The surface that the nanobody covered was made of several loops, a short helical turn and part of a sheet, with exposed hydrophobic side chains set among polar ones. It belonged to the cell-cycle regulation HIT-like protein of Candidatus Kinetoplastibacterium. Every structure and outcome described here was computed, and no affinity was measured.

Target sequence: MNDDCIFCKIIKKDLPAKIVFEDKEFIVFCDKNPIAKLHLLLVTRTHIESLQNISNNDSEWLGRMISIIPKLAIDNGCKDGFRIVSNAGINSGQEVPHLHFHILGGRDLHRKML

Starting nanobody: QVQLVESGGGLVQPGGRLRLSCAASGFDFSLYFMQWYRQSPGTERELVAAITSDGKRTDYGDSVKGRFTISRDNAKTTVYLEMNSLKPEDTATYYCSALRLIPRYWGRGTQVTVSS

Predicted complex (target, then binder):
């Protein structure tokens, strides 16, 4: 846990969030300032800064992380398509230094994102 | 309409300083990640500095670390680049960029020339 990290505070329930899913490894909540009709944040419960800090030894839990996304997207109305984005490092536009995936869905998402 | 307008460039001697400004309009500036890039003729754009939307985290390109400072004033919808100890290799067109996941917006650039 990192006391300066806003995602760690959400995981500890020190800050409010609309939680959509959680288990022992991950938590999913709504982005408070969405850019798409569906905008979820899939976040590791362990404080890991970004994908820059990942190696081949992490492949099993990373597989479990990615495997959550299709059902979340479909259950939230995006069976026809969704996008995932993970910014790694500040130069990519990573705002919070805690590993997360944006899950984005909605009409015309493909055109807006590219 | 989205606009990013850089200003504050000019000619300066080695060792000098400049302050660049980028005034933003047409979007909710307080939600945008801001960056400065620069480009010399015949080169690719390179990242100079970056600042998170709340201003609390910054990062810099290796060649400018310790000499340049990025800051922002969300009330004035402006991002700044303080450039100290300028060197001839800092000569470039400087661009600001705004990013909120997507799309990325670019300014038109301001020229900085460092020569004796």
């Amino acid at each position: 846990m990192n006391d300066d990290c806003i995602f760690c505070k959400i995981i500890k329930k020190d800050l409010p969030a609309k939680i959509v899913f959680e288990d022992k490894e991950f938590i999913v909540f709504c982005d408070k300032n969405p850019i798409a009709k569906l905008h979820l944040l899939l976040v590791t419960r362990t404080h890991i800064e970004s994908l820059q800090n990942i190696s081949n030894n992490d492949s099993e839990w990373l597989g479990r992380m990615i495997s959550i996304i299709p059902k979340l997207a479909i259950d939230n109305g995006c069976k026809d398509g969704f996008r995932i984005v993970s910014n790694a490092g500040i130069n990519s536009g990573q705002e919070v230094p805690h590993l997360h995936f944006h899950i984005l869905g909605g009409r015309d998402l493909h055109r807006k994102m590219l | 309409q989205v606009q990013l307008v850089e200003s504050g460039g000019g000619l300066v001697q080695p060792g000098g300083r400049l302050r660049l400004s980028c005034a933003a309009s047409g979007f909710d500036f307080s939600l945008y990640f801001m960056q400065w890039y620069r480009q010399s003729p015949g080169t690719e754009r390179e990242l100079v500095a970056a600042i998170t939307s709340d201003g609390k985290r910054t990062d810099y390109g290796d060649s400018v670390k310790g000499r340049f400072t990025i800051s922002r004033d969300n009330a004035k919808t402006t991002v700044y680049l303080e450039m100290n100890s300028l060197k001839p290799e800092d000569t470039a067109t400087y661009y600001c960029s705004a990013l909120r996941l997507i799309p990325r917006y670019w300014g038109r650039g301001t020229q900085v020339t460092v020569s004796s």

Residues are numbered sequentially along each chain, without an antibody numbering scheme. Each mutant was built on, and compared with, the reference: the best design up to that point, beginning with the starting nanobody.

The first mutant combined F33->R in CDR1 with A50->T in CDR2, and it ranked worse. The binder's F33 had lain against target I90, G93 and E95, with a backbone hydrogen bond to E95, while A50 only grazed I90. The mutant could not be placed reliably. A charged arginine may have suited that largely nonpolar spot poorly, or threonine may have crowded it.

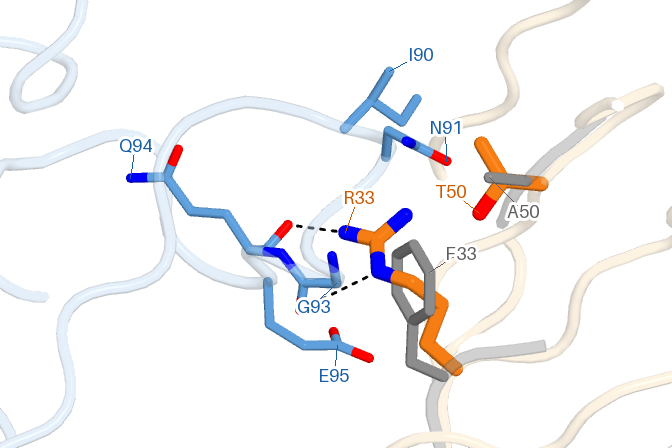
F33->R and A50->T near target I90, G93 and E95, with old side chains in gray, new ones in orange and target residues in blue. Each close-up shows one of several predicted models, with close polar atoms joined by dashes; only those that persist from model to model count as bonds in the text.

T52->I in CDR2, together with R100->A in CDR3, was predicted to destabilize the complex. T52 had rested on target E95, and R100 had packed on target N33 and I35 while hydrogen bonding to the N33 backbone. Alanine cannot reach as far or offer a side-chain donor, but with no dependable pose, neither edit could be singled out.

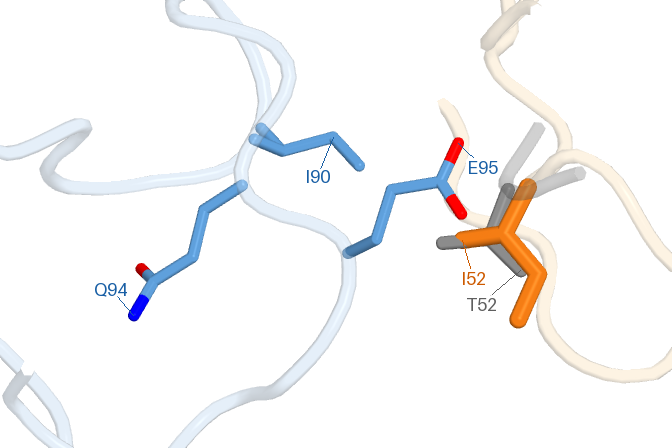
T52->I beside target I90, Q94 and E95.

Computed binding also went down with T52->Y and the CDR3 edit L99->I. Tyrosine put a large ring where a small threonine had met target E95, and isoleucine added branching near the backbone where leucine had skimmed target S92 and G93. Crowding was plausible, though the binding mode was too uncertain to confirm it.

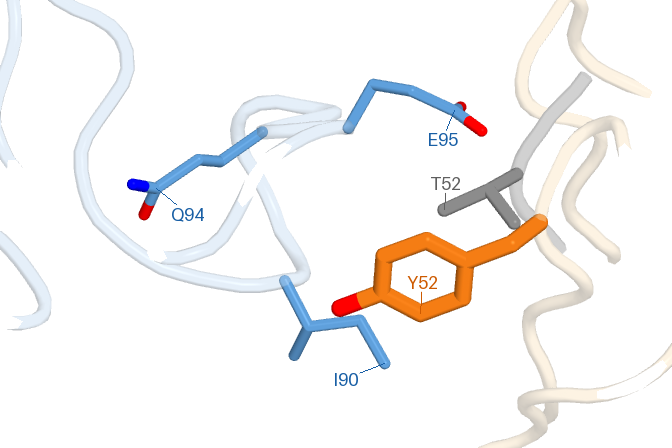
T52->Y beside target I90, Q94 and E95.

A mutant carrying T58->Y in CDR2, plus L101->I and Y105->W in CDR3, ranked better. Isoleucine kept the leucine's contacts with target I35, V85 and H102 and traded L104 for H39, while the binder's R100 gained a salt bridge to target D31. Position 58 still only brushed the target, and 105 had no lasting contact. The CDR3 loop may have settled more snugly. All three edits entered the reference.

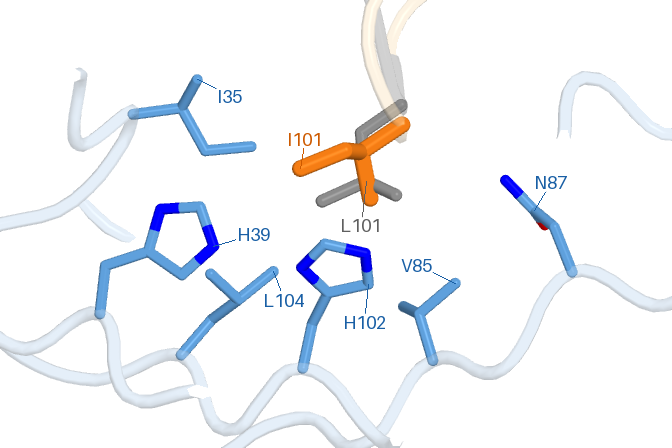
L101->I among target I35, H39, V85, H102 and L104.

R100->H with I101->V left computed binding about level. Histidine kept the hydrogen bond to the target's N33 backbone and the packing on I35, but lost the D31 salt bridge. The shorter valine let go of target H39 and made a backbone hydrogen bond to N87. Losses and gains may have balanced, and the reference stood.

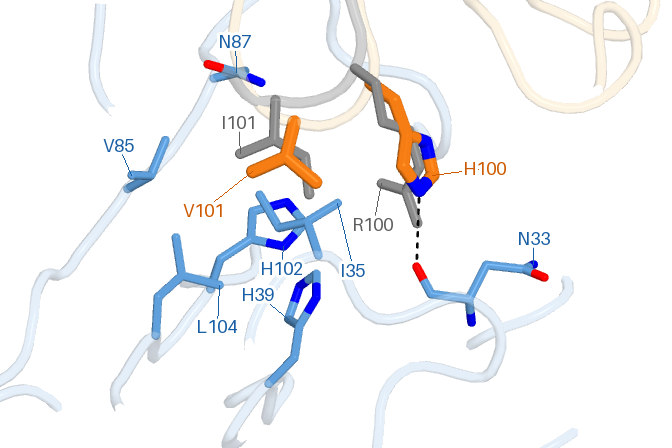
R100->H and I101->V with target N33, I35, V85, N87 and H102.

Y58->W, R100->V and the CDR3 edit I102->V were together expected to hurt badly. Valine at 100 could not reproduce arginine's side-chain bonds to target D31 and N33, and valine at 102 shortened a residue that had packed on target M113. Position 58 had been marginal. No credible pose emerged, so these explanations remained inferences.

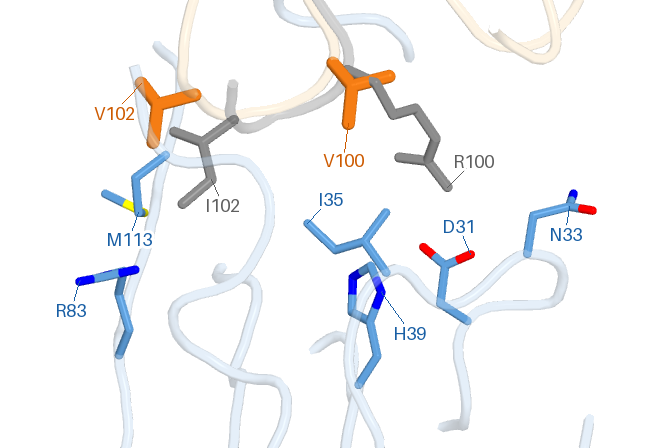
R100->V and I102->V laid onto the reference pose, near target D31, N33, I35 and M113.

The mutant with T52->K, L99->N and the CDR2 edit R57->I ranked far worse. It replaced the side chains lying on target E95 and P97, at 52 and 57 respectively, and made the lightly engaged position 99 polar. A lysine near E95 might look attractive, but the model found no convincing arrangement in which to judge that pairing.

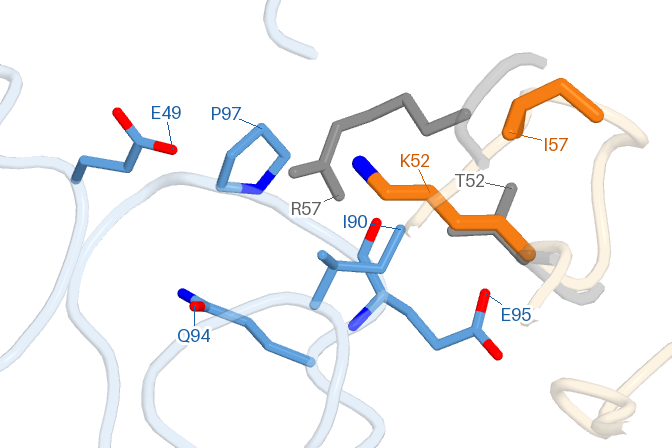
T52->K and R57->I laid onto the reference pose, near target I90, E95 and P97.

F33->N, I101->L and the CDR3 edit P103->D made little difference to the ranking and were not kept. The new asparagine touched target G93 and hydrogen bonded to the I90 backbone, giving up E95. Leucine swapped target H39 back for L104, and aspartate exchanged proline's packing on target L114 for a salt bridge with R111. Elsewhere, binder R57 paired with target E49 and L99 settled on S92 and G93, while R100 lost D31. The many exchanges apparently cancelled.

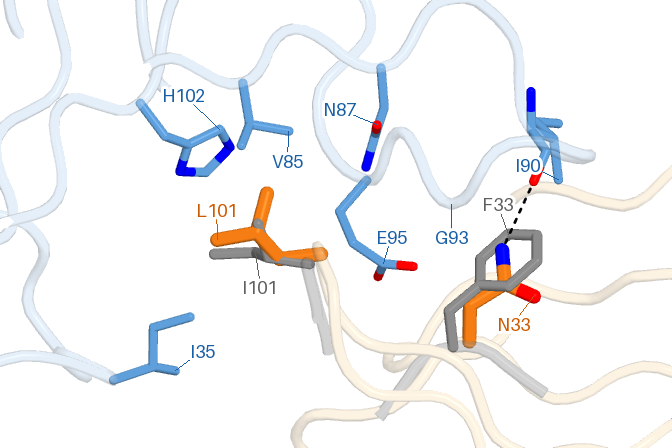
F33->N near target I90, G93 and E95, and I101->L near I35, V85 and H102.

Pairing Y32->K in CDR1 with I101->V was predicted to destabilize the complex. Valine again lost target H39, this time without the bond to N87. Lysine, like the tyrosine before it, hardly reached target E95. Because valine had been tolerated earlier, the loss of a ring that supported CDR1 was a possible cause, although the contacts did not show this.

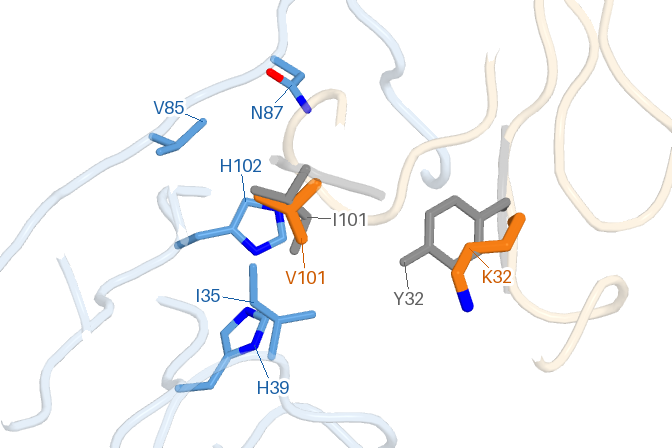
Y32->K and I101->V, with target I35, H39, V85 and H102.

With T52->D and R57->W, computed binding fell steeply. Aspartate brought a negative charge to the position that had touched target E95, while tryptophan replaced the flexible, positive side chain lying on target P97. Repulsion from the glutamate was a reasonable guess, but the mutant had no trustworthy pose.

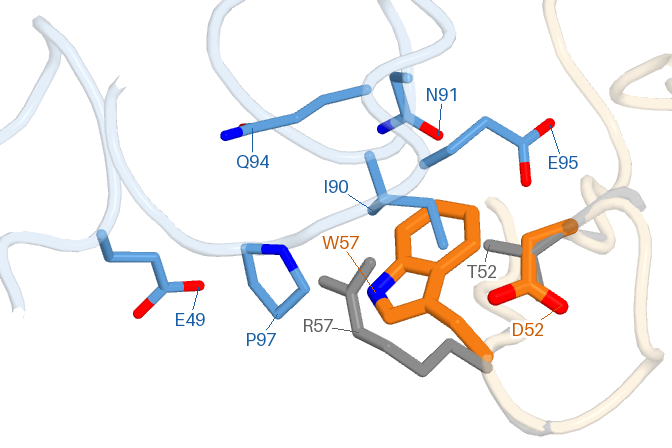
T52->D and R57->W laid onto the reference pose, near target I90, E95 and P97.

T52->L with P103->I was predicted to stabilize the complex greatly. Where threonine had reached only target E95, leucine also covered I90 and G93. Isoleucine at 103 packed on target I35 in place of proline's L114. The binder's F33 shifted from E95 to N91, and Q35 lost its bond to the N91 backbone. Added nonpolar burial probably outweighed the lost hydrogen bonds. Isoleucine at 52 had appeared in a poorer mutant, so either leucine's shape or the accompanying edits mattered. This pair was carried forward.

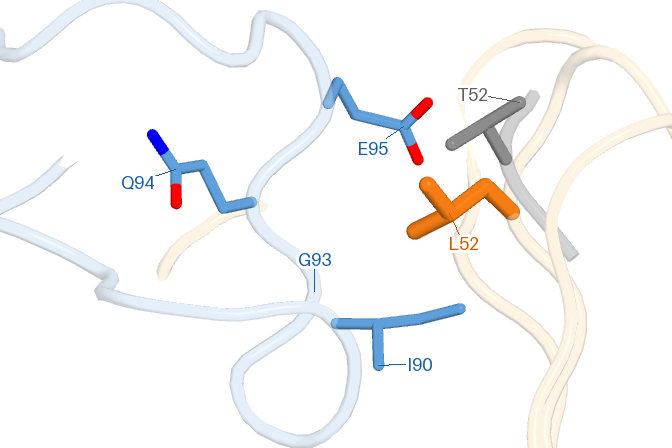
T52->L against target I90, G93, Q94 and E95.

L99->D and I102->T together ranked worse than the new reference. The binder's I102 had by now been packing on target V85, L104 and M113, and the smaller, more polar threonine lost L104. Aspartate gave up leucine's faint contact with target S92 and found no steady partner. Both edits removed nonpolar surface without supplying a compensating bond, which may explain the decline.

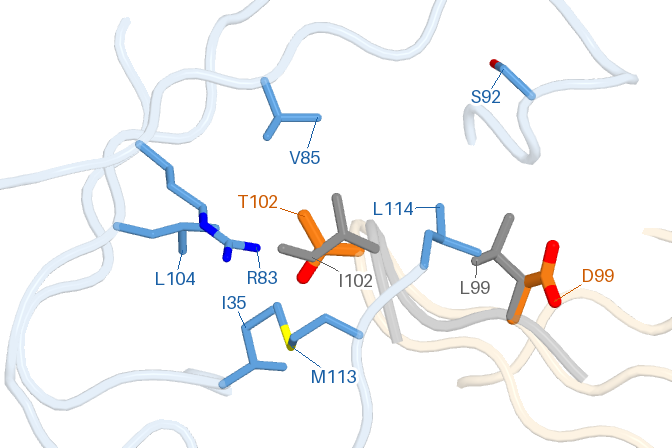
L99->D and I102->T with target V85, S92, L104 and M113.

Computed binding was essentially unchanged by the CDR1 edits L31->Y and F33->S, which were left behind. Tyrosine kept leucine's packing on target N33 and added a hydrogen bond to it. Serine abandoned the ring's contacts with target I90 and N91, only grazing G93 and E95, and binder R100 lost its salt bridge to D31. The tie suggested that the phenylalanine was dispensable.

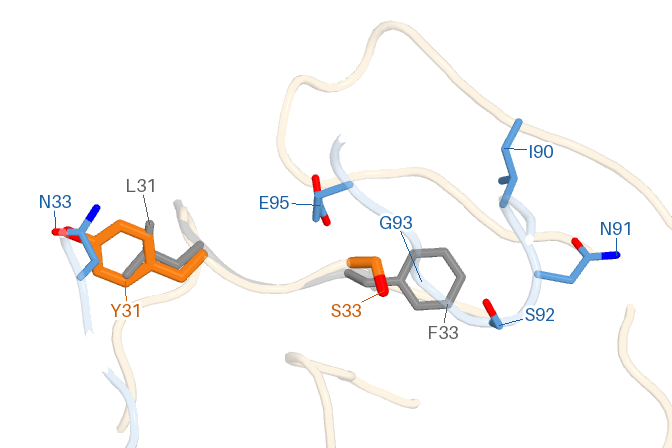
L31->Y and F33->S with target N33, I90, N91, G93 and E95.

A mutant with Y58->K, I101->L and I103->H ranked much worse. Leucine touched more of the target sheet, adding V85 and L104, but lost the backbone hydrogen bond to N87 that I101 made in this reference. Histidine stayed on target I35, and lysine remained peripheral. Binder I102 slipped off V85, and F33 off N91. Leucine at 101 had been tolerated before, so the more polar cover on I35 or a shifted loop may have contributed.

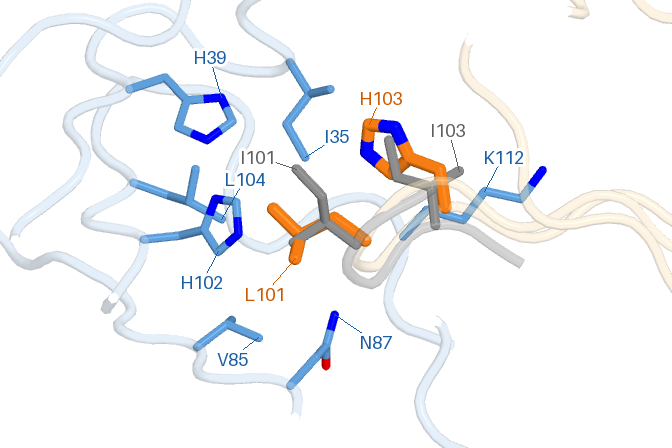
I101->L and I103->H with target I35, V85, N87, H102 and L104.

S53->Y in CDR2, combined with I102->L, was expected to hurt severely. Serine had bonded to target E95 through both its backbone and its hydroxyl, whereas tyrosine packed on that residue and bonded to its backbone. Binder L52 lost E95, R100 gained a salt bridge to it, and leucine at 102 lost target L104. The new charge pair seemingly could not make up for the disturbed fit.

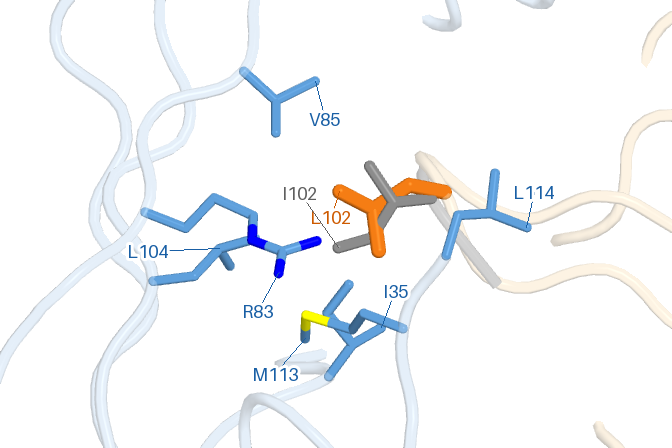
I102->L among target V85, L104, M113 and L114.

S53->R, with I103->V and R104->S in CDR3, sent computed binding sharply down. Arginine at 53 kept the backbone bond to target E95 but lost serine's side-chain bond. Valine stayed on target I35, while serine at 104 gave up firm packing on L114. Binder R57 gained a salt bridge to E95 and D59 a bond to N91, to no net benefit. As in the previous mutant, a bulky residue at 53 was a suspect.

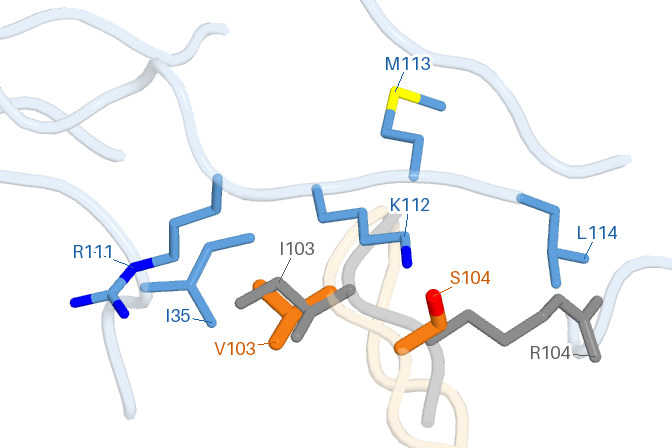
I103->V and R104->S with target I35, K112, M113 and L114.

F33->L with I101->M was predicted to destabilize the complex strongly. Leucine kept target I90 and G93 and exchanged N91 for a backbone bond to E95. Methionine added target V85 but lost the N87 bond. Among the knock-on changes, binder I102 left V85, L52 left G93, and R100 moved from I35 to N33. The flexible methionine may have seated CDR3 less well than a branched residue.

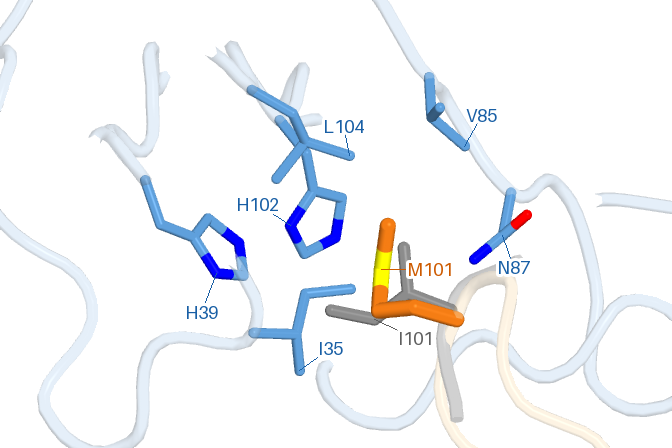
I101->M among target I35, V85, N87 and H102.

Computed binding went up with F33->G and the CDR2 edit D59->N. Glycine surrendered the ring's packing on target I90, N91 and G93 but restored the backbone hydrogen bond to E95. Asparagine kept aspartate's contact with I90 and added a hydrogen bond to N91. Binder Q35 regained the N91 backbone, although R100 came off I35. Removing the ring may have let these polar groups approach more closely. Both edits joined the reference.

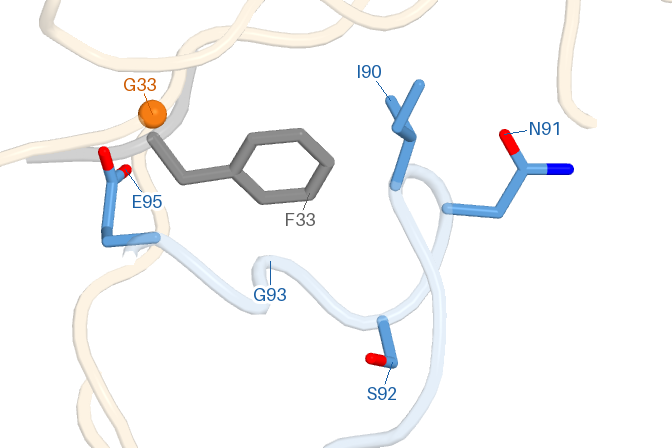
F33->G facing target I90, N91, G93 and E95.

Y32->L, Y58->M and R104->K together ranked far worse, and the complex could no longer be modelled with confidence. The tyrosines had only skirted target E95 and I90, and arginine had packed on target L114. Such light contacts did not explain so large a drop, though the rings may have helped to shape the binder's own loops.

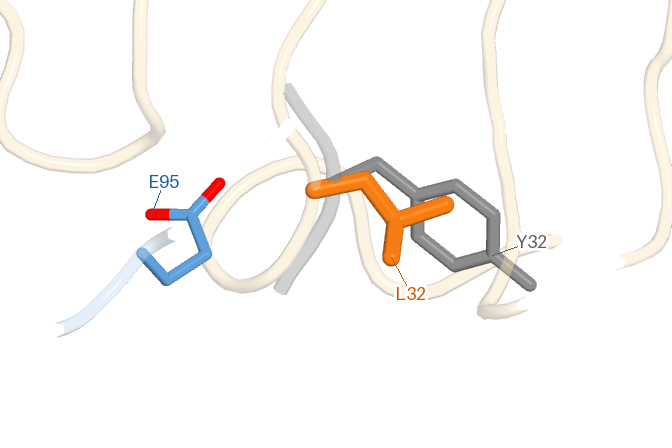
Y32->L laid onto the reference pose, near target E95.

The best design overall was the reference carrying F33->G, T52->L, T58->Y, D59->N, L101->I, P103->I and Y105->W. It ranked far better than the start and had a confidently predicted interface.

Final nanobody: QVQLVESGGGLVQPGGRLRLSCAASGFDFSLYGMQWYRQSPGTERELVAAILSDGKRYNYGDSVKGRFTISRDNAKTTVYLEMNSLKPEDTATYYCSALRIIIRWWGRGTQVTVSS

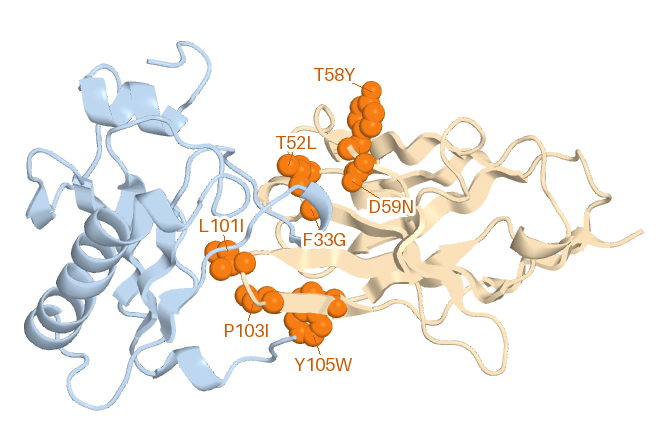
The final complex, with the target in pale blue, the binder in pale orange and the side chains that differ from the start as orange spheres.

The predictions favored a binder that held two neighboring regions of this target. Along target I90 to E95, they favored leucine at binder position 52 for nonpolar cover, with a small serine at 53 and the backbones of G33 and S53 hydrogen bonding to E95. Binder R57 bonded to the E95 backbone, and the amides of Q35 and N59 engaged N91. On the hydrophobic patch formed by target I35, V85, H102 and M113, they favored branched nonpolar side chains, with isoleucines at binder positions 101 to 103. At the edges, binder R100 met target D31 and N33, R104 lay on L114, and W105 on K112.

Since edits always came in groups, the warnings are tentative. The predictions disfavored mutants with charge or an aromatic ring at binder position 52, bulk at 53, small nonpolar residues at 100, or replacements for Y32 and I102. An extra salt bridge did not by itself guarantee a better rank, and the favored designs combined close nonpolar packing with well-placed hydrogen bonds.